User: The target is BppU N-terminal domain-containing protein.

Target sequence: MNNIRFGGIPYLHLDVYQGHDHVFNIQVEDDSTKEIIRYQEGTLTCKVRRNNPQGGVVLILTPVFNNDTNCVDLLFNSEDTTGVMFSYDNIMEETFYYDIRLDHDEKDEVVCYGDLTMKAGCSQ

Starting nanobody, numbered sequentially along the chain: EVQLVESGGGLVQPGRSLTLSCAASGFTSSFYIVGWYRQAPGKQRELVAAIIGGSTEYADSVKGRFTISRDNAKNSIYLQMNSLRPEDTALYYCAASSASSTRTYWGQGTQVTVSS

A model of the two together, with the target as the first chain:
């Protein structure tokens, strides 16, 4: 599990191959108590953006908190990435930016954020 | 099994309107995220509009012209596209996911062509 933190909010680098299924099990600790944060209430959303963290959204996903593992499960199915074109012809990877947010009552909060390197699938 | 089928695409003149529909079948729970994406030849896929829970989001290029809506009784998702421009020409896909599942379901797409 990746537990890198910046300013109390976990930063996590992800690698994804286009057209492949990927599962990321993300466990978040409270920085002061070191206890695992349980996201049992509310709804999790992941937006993936091109170019910069405020860029155009290319994909929205629904991560789910797993009560058995105390992890946020973020899945990329093959269909989610197969249609994503890279910014330039002939590049074999591109970096995208994502965050995972919890919508709870009237507030949202950032669960984690990071960059995502998407690598080209060679099968057509 | 869940299936999404888009319809309503076609050839239209600039300035005209179209309504896209996305019919969902095999669905056993409410979708939390529903959205429309588009991709023109040689261009990047982009989100056009989404309903995320009770909130809506639009790409800057379509704000004020496009409206996303859903009808839970008909199990359908709509995109009203007004004041169409040639740059709106693309293959439009609907997508949906539930809050209780990590699976996103994708439609096959419907072509919208805006030309004089």
């Amino acid at each position: 599990m990746n537990n890198i933190r910046f300013g109390g909010i976990p930063y996590l680098h992800l690698d994804v191959y286009q057209g492949h299924d990927h599962v990321f099990n993300i466990q978040v600790e409270d920085d002061s108590t070191k206890e695992i944060i349980r996201y049992q209430e509310g709804t999790l959303t992941c937006k993936v953006r091109r170019n910069n963290p405020q860029g155009g959204v290319v994909l929205i996903l629904t991560p789910v908190f797993n009560n058995d593992t105390n992890c946020v499960d973020l899945l990329f199915n093959s269909e989610d990435t197969t249609g994503v074109m890279f910014s330039y012809d002939n590049i074999m990877e591109e970096t995208f930016y994502y965050d995972i947010r919890l919508d709870h009552d009237e507030k949202d909060e950032v669960v984690c954020y990071g960059d995502l390197t998407m690598k080209a699938g060679c099968s057509q | 099994e869940v299936q999404l089928v888009e319809s309503g695409g076609g050839l239209v003149q600039p300035g005209r309107s179209l309504t896209l529909s996305c019919a969902a079948s095999g669905f056993t729970s409410s979708f939390y995220i529903v959205g429309w994406y588009r991709q023109a030849p040689g261009k990047q896929r982009e989100l056009v509009a989404a309903i995320i829970g009770g909130s809506t989001e639009y790409a800057d290029s379509v704000k004020g012209r496009f409206t996303i809506s859903r009808d839970n009784a008909k199990n359908s998702i709509y995109l009203q596209m007004n004041s169409l421009r040639p740059e709106d020409t693309a293959l439009y896909y609907c997508a949906a996911s539930s809050a209780s599942s990590t699976r996103t379901y994708w439609g096959q797409g419907t072509q919208v062509t805006v030309s004089s």

Advisor: All structures and binding changes here are computational predictions, unconfirmed by measurement.

User: True or false: mutating the binder's serine 100 to aspartate and threonine 102 to proline would outperform the starting design.

Advisor: True, the pair is predicted to bind better and becomes the incumbent. In CDR3, position 100 only grazes target Val64 before and after. Thr102 rests against target Pro63, Val64 and Leu75, and Pro102 keeps the latter two. Proline may stiffen the loop over this hydrophobic patch, but neither mutation can be credited alone.

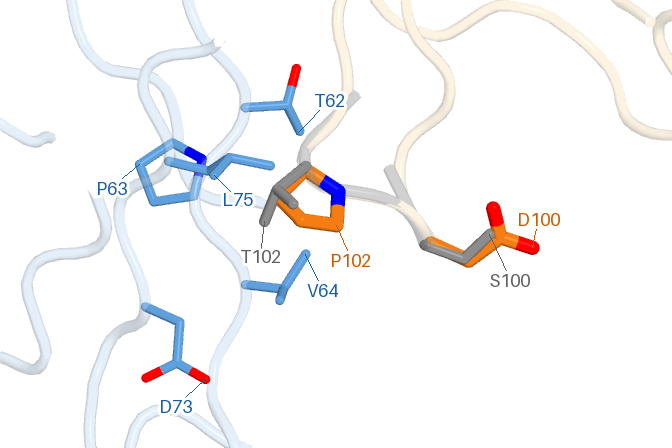
Serine 100 to aspartate and threonine 102 to proline, with old side chains gray, new ones orange, and target residues including Pro63, Val64 and Leu75 blue. In every panel, a dashed line is a polar contact in that particular model; the text counts only contacts that most of the models share.

User: Does the proline 102 to phenylalanine variant lose affinity?

Advisor: Yes, predicted affinity is lost, so proline stays. Phe102 still covers target Val64 and Leu75 and also reaches Asp73. Elsewhere, the binder's Thr104 gains a backbone hydrogen bond to target Asn77, while its Tyr32 loses a hydrogen bond to target Asp103. The larger ring may shift how the binder sits.

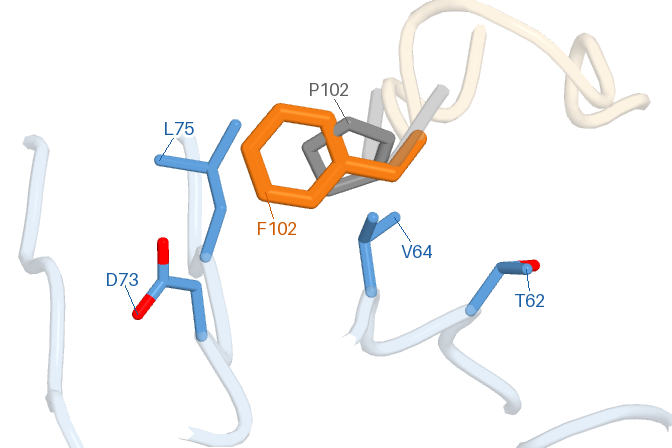
Proline 102 to phenylalanine beside target Val64, Asp73 and Leu75.

User: Evaluate serine 98 to threonine with proline 102 to threonine: better binder, worse binder, or equivalent?

Advisor: About equivalent in the predictions, so the incumbent stands. In CDR3, Ser98 only brushes target Thr62, whereas Thr98 makes a backbone hydrogen bond to it. Thr102 keeps target Val64 and Leu75 and adds Asp73. These extra contacts bring no clear net benefit.

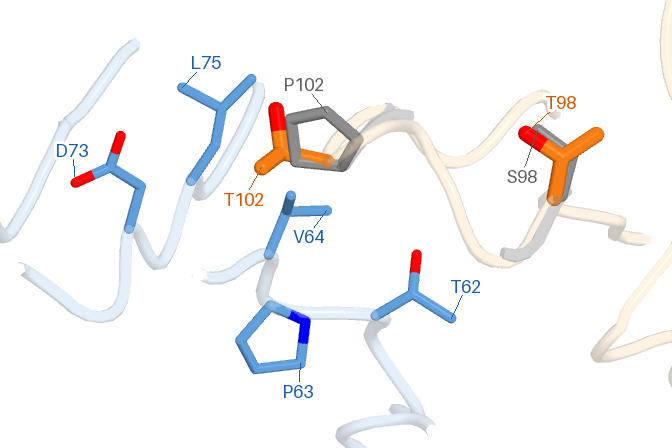
Serine 98 to threonine and proline 102 to threonine near target Thr62, Val64, Asp73 and Leu75.

User: Does arginine 103 to lysine outperform the incumbent at binding?

Advisor: No, they are predicted to perform alike, and arginine remains. In CDR3, Arg103 lies against target Asn77 and forms a salt bridge with Glu79, while Lys103 merely skims target Leu75 and Asn77. Binder Gln44 gains contact with target Met85. The tie suggests that the salt bridge is dispensable.

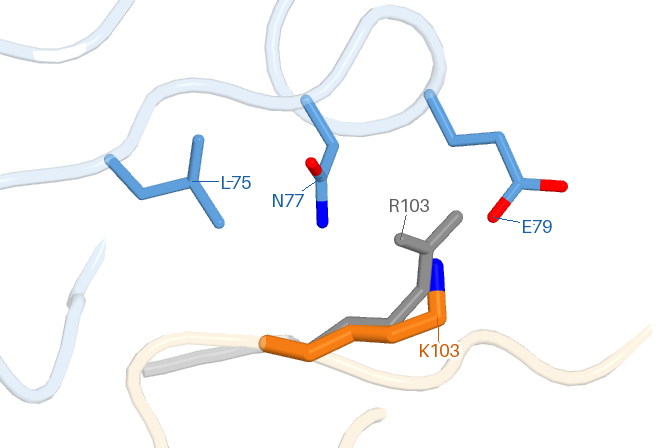
Arginine 103 to lysine with target Leu75, Asn77 and Glu79.

User: Predict the direction in which alanine 99 to serine shifts affinity.

Advisor: Neither direction; predicted affinity is about unchanged, and alanine stays. This CDR3 residue lightly touches target Thr43 and Val64. Serine adds only a faint contact with target Thr62, and its hydroxyl finds no evident bonding partner across the interface.

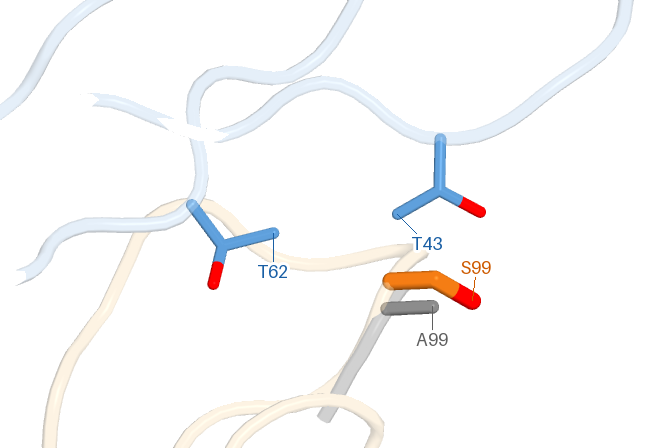
Alanine 99 to serine near target Thr43 and Thr62.

User: True or false: isoleucine 33 to tyrosine with glutamate 57 to phenylalanine would outperform the incumbent.

Advisor: False, the pair is predicted to underperform badly and is dropped. In the incumbent, Ile33 of CDR1 sits against target Ile60 and Thr62, and Glu57 of CDR2 forms a salt bridge with target Lys47. The variant cannot be placed reliably, so its contacts are unknown. Crowding by tyrosine, loss of the charge pair, or both could be responsible.

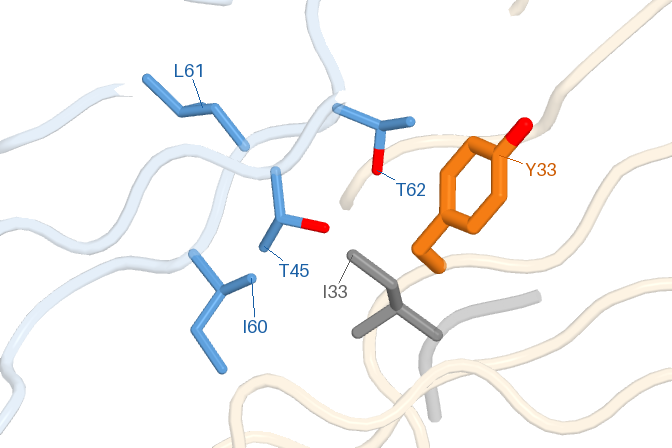
Isoleucine 33 to tyrosine among target Thr45, Ile60, Leu61 and Thr62.

User: Does the arginine 103 to glutamine variant lose affinity?

Advisor: No, it gains predicted affinity and becomes the incumbent. Gln103 gives up arginine's salt bridge with target Glu79 and replaces its packing against target Asn77 with a hydrogen bond. A short, neutral amide may suit that neighbor better, since an exposed charge pair often contributes little in water.

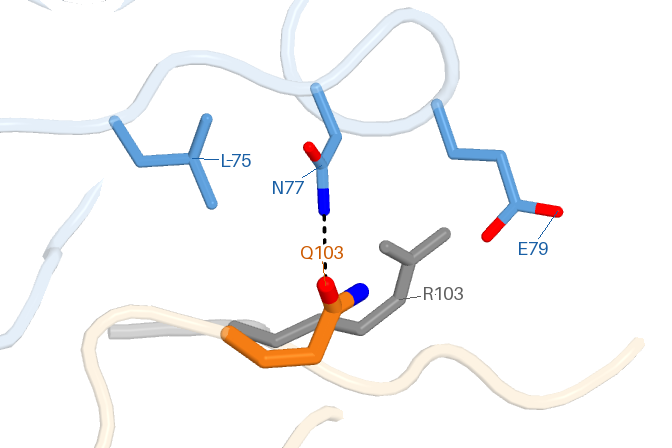
Arginine 103 to glutamine with target Leu75, Asn77 and Glu79.

User: Evaluate tyrosine 32 to threonine: better binder, worse binder, or equivalent?

Advisor: A far worse binder by prediction, so tyrosine stays. In CDR1, Tyr32 lies over target Thr43 and Thr45 and hydrogen-bonds to target Asp103. Thr32 scarcely reaches target Thr43 and Thr62. Target Thr62 also loses its packing with binder Ile33 and Ser97 and its backbone hydrogen bond from Ser98, suggesting that tyrosine helps seat both loops.

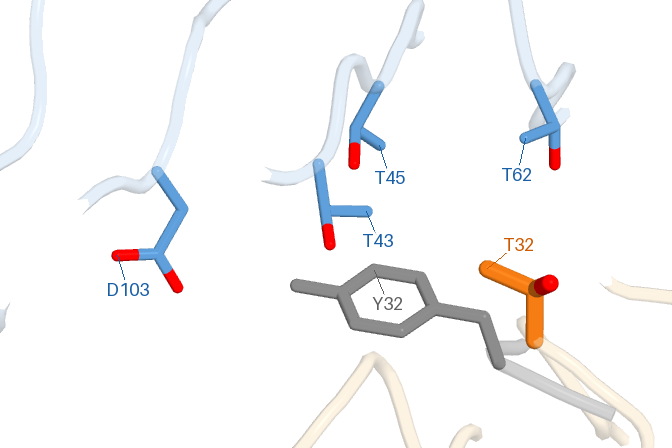
Tyrosine 32 to threonine near target Thr43, Thr45, Thr62 and Asp103.

User: Does proline 102 to tyrosine outperform the incumbent at binding?

Advisor: No, it is predicted to underperform by a wide margin, and proline is kept. Pro102 fits against target Val64 and Leu75, while the tyrosine variant has no dependable bound arrangement. Together with the phenylalanine trial, this suggests that the patch accommodates aromatic bulk poorly.

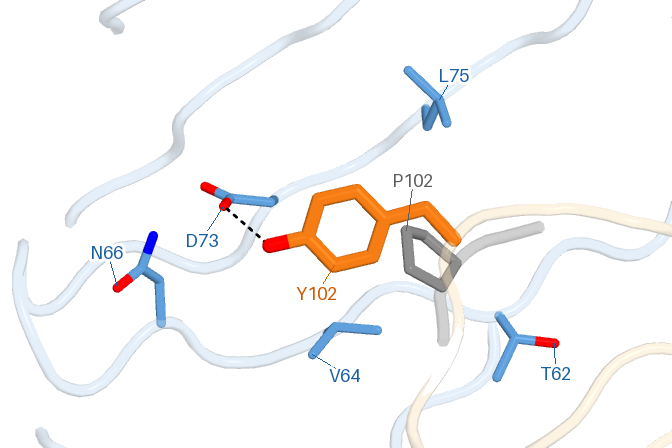
Proline 102 to tyrosine beside target Val64, Asn66, Asp73 and Leu75.

User: Predict the direction in which serine 97 to tyrosine with proline 102 to tryptophan shifts affinity.

Advisor: Downward; computed affinity drops sharply, and neither is kept. In the incumbent's CDR3, Ser97 touches and hydrogen-bonds to target Thr62, while Pro102 covers target Val64 and Leu75. No trustworthy complex emerges for the variant. Both rings may be too large, though the trial cannot separate their effects.

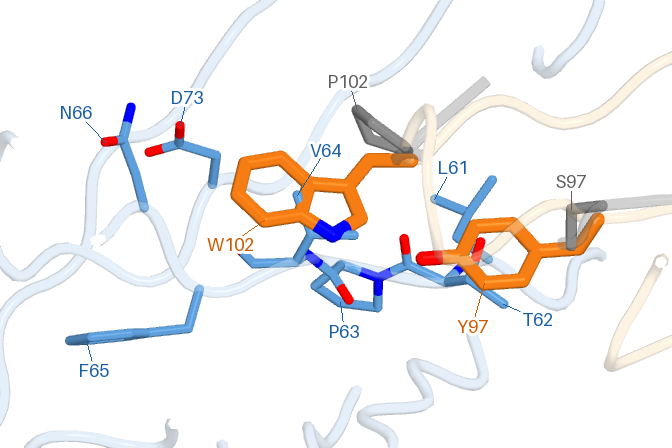
Serine 97 to tyrosine and proline 102 to tryptophan, overlaid on the earlier design's pose near target Thr62, Val64 and Asp73.

User: True or false: serine 97 to glycine would outperform the incumbent.

Advisor: True, it is expected to bind better and is carried forward. Gly97 loses serine's hydrogen bond and hardly touches target Thr62, but binder Ile33 now also presses on target Leu61. Removing the side chain may let neighboring residues settle closer, outweighing the lost bond.

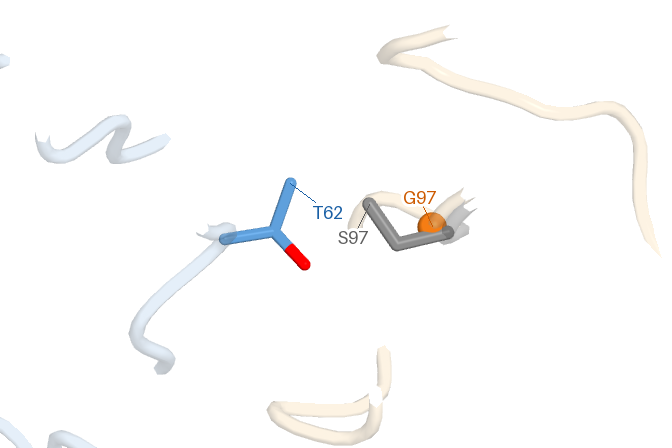
Serine 97 to glycine beside target Thr62.

User: Does the glutamine 103 to phenylalanine variant lose affinity?

Advisor: Yes, a large loss is predicted, and the incumbent stands. Gln103 hydrogen-bonds to target Asn77, which a phenylalanine side chain cannot do, and the variant's placement is too uncertain to show new contacts. Arginine and lysine are tolerated without that bond, so rigid, nonpolar bulk seems the likelier problem.

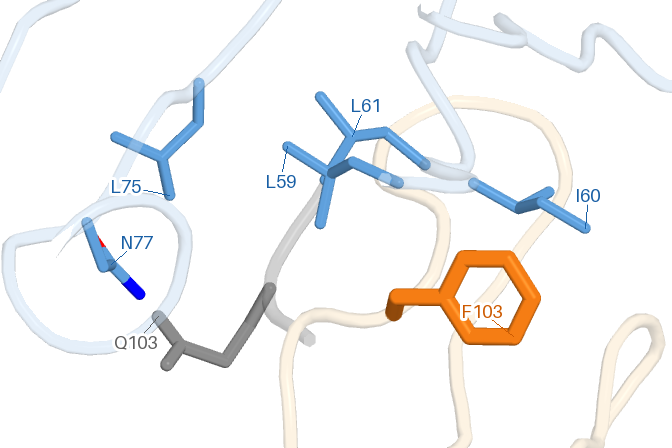
Glutamine 103 to phenylalanine, overlaid on the earlier design's pose near target Leu59, Leu61, Leu75 and Asn77.

User: Evaluate glutamate 57 to glutamine with glutamine 103 to leucine: better binder, worse binder, or equivalent?

Advisor: A much worse binder in the predictions, so both are discarded. Gln57 lacks the charge for the salt bridge with target Lys47, and Leu103 lacks the amide that bonds to target Asn77. Either could matter, but there is no reliable structure of the variant and neither mutation is isolated.

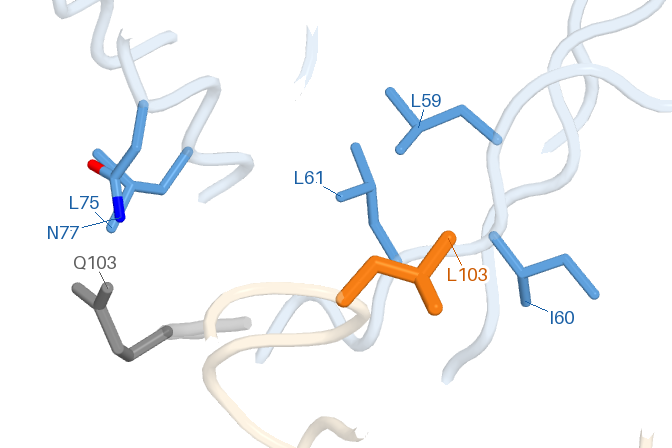
Glutamine 103 to leucine, overlaid on the earlier design's pose near target Leu59, Leu61, Leu75 and Asn77.

User: Does isoleucine 33 to valine with glutamine 103 to lysine outperform the incumbent at binding?

Advisor: Yes, the pair is predicted to outperform it and takes its place. Val33 keeps target Ile60 and Thr62 but releases Leu61. Lys103 trades the hydrogen bond for glancing contacts with target Thr62, Leu75 and Asn77. Binder Tyr37, in the framework, gains packing against target Val58. A smaller residue at 33 may let the framework sit closer, but the contacts do not clearly explain the gain, which belongs to the pair.

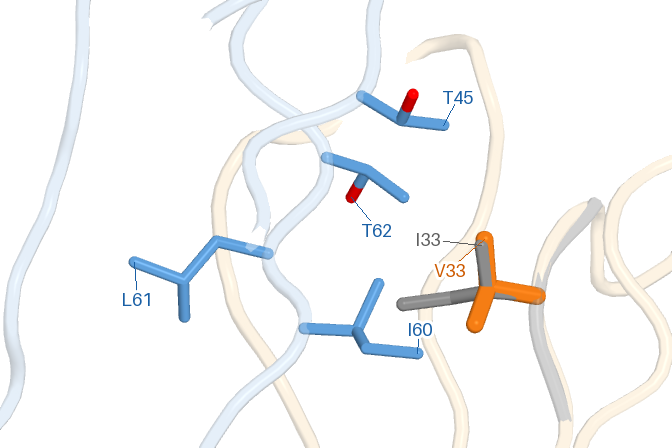
Isoleucine 33 to valine among target Thr45, Ile60, Leu61 and Thr62.

User: Predict the direction in which tyrosine 32 to lysine shifts affinity.

Advisor: Downward; predicted affinity drops, so tyrosine remains. Lysine could in principle pair with target Asp103, yet it only grazes target Thr43, giving up tyrosine's packing and hydrogen bond. Binder Tyr37 also loses contact with target Val58, and binder Ser101 its backbone hydrogen bond to target Thr62. A complementary charge apparently cannot replace the ring and its hydroxyl.

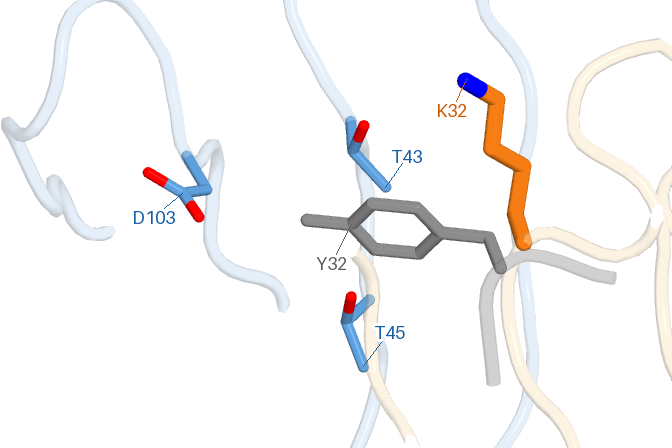
Tyrosine 32 to lysine near target Thr43, Thr45 and Asp103.

User: True or false: alanine 50 to tryptophan would outperform the incumbent.

Advisor: False, it is predicted to bind far worse, and alanine stays. Ala50 of CDR2 just brushes target Ile60, and the tryptophan variant finds no convincing fit. A light contact need not mean spare room, and the large indole probably crowds this spot.

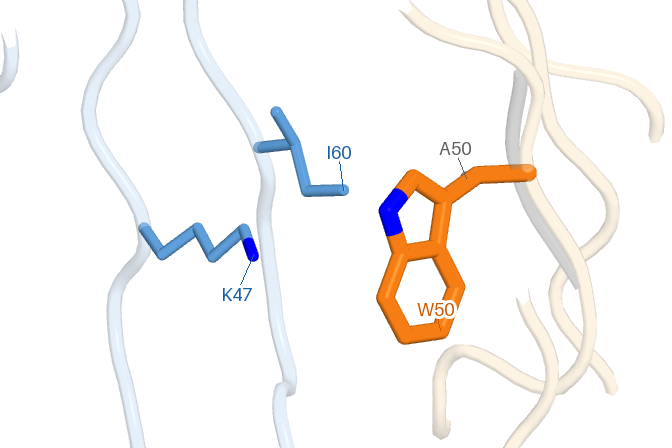
Alanine 50 to tryptophan, overlaid on the earlier design's pose beside target Lys47 and Ile60.

User: Does the glutamate 57 to tryptophan variant lose affinity?

Advisor: Yes, predicted affinity falls steeply, so glutamate is kept. Tryptophan cannot form the salt bridge with target Lys47, and its own contacts are unresolved. Every variant lacking Glu57 fares far worse, suggesting that the charge matters, although this mutation also adds bulk and the others come in pairs.

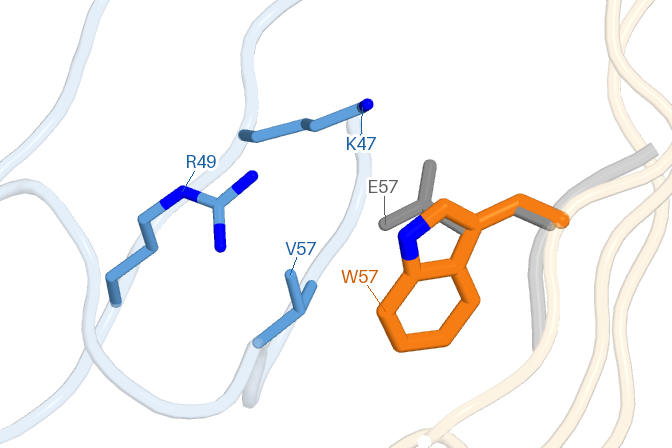
Glutamate 57 to tryptophan, overlaid on the earlier design's pose near target Lys47, Arg49 and Val57.

User: Which design is best overall?

Advisor: The incumbent, which is predicted to bind far better than the start, with a confidently modelled interface. It carries isoleucine 33 to valine, serine 97 to glycine, serine 100 to aspartate, threonine 102 to proline and arginine 103 to lysine.

Final sequence: EVQLVESGGGLVQPGRSLTLSCAASGFTSSFYVVGWYRQAPGKQRELVAAIIGGSTEYADSVKGRFTISRDNAKNSIYLQMNSLRPEDTALYYCAAGSADSPKTYWGQGTQVTVSS

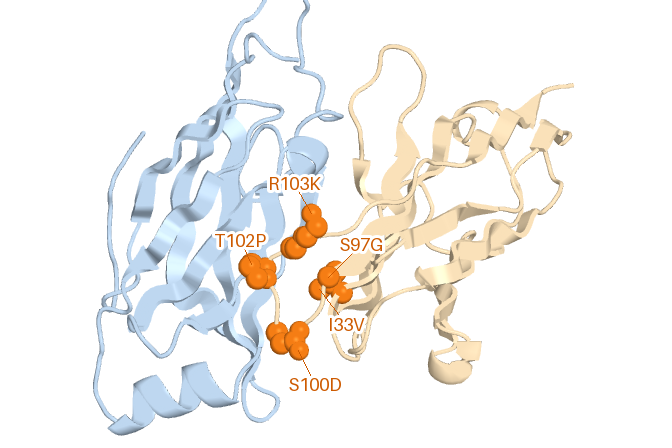
The whole final complex, with the target pale blue, the binder pale orange and side chains that differ from the start as orange spheres.

User: What does this target want from a binder?

Advisor: The predictions favor tyrosine at binder position 32, covering target Thr43 and Thr45 and bonding to Asp103, and glutamate at 57, facing target Lys47. They also favor a modest aliphatic residue at 33 against target Ile60 and Thr62, glycine at 97, a compact residue such as proline at 102 over target Val64 and Leu75, and a flexible polar side chain at 103. Binder Ser98 and Ser101 add backbone hydrogen bonds to target Thr62.

The framework carries much of the modelled interface, though no trial varies it. Its Tyr37, Leu47 and Trp106 cover the target's hydrophobic stretch from Val57 to Ile60, while its Gln39, Gln44 and Arg45 supply hydrogen bonds.

The predictions argue against replacing binder Tyr32 or Glu57, and against large aromatic rings at 50, 102 and 103. Rings at 33 and 97 and leucine at 103 also look unfavorable, though that evidence comes only from paired mutations.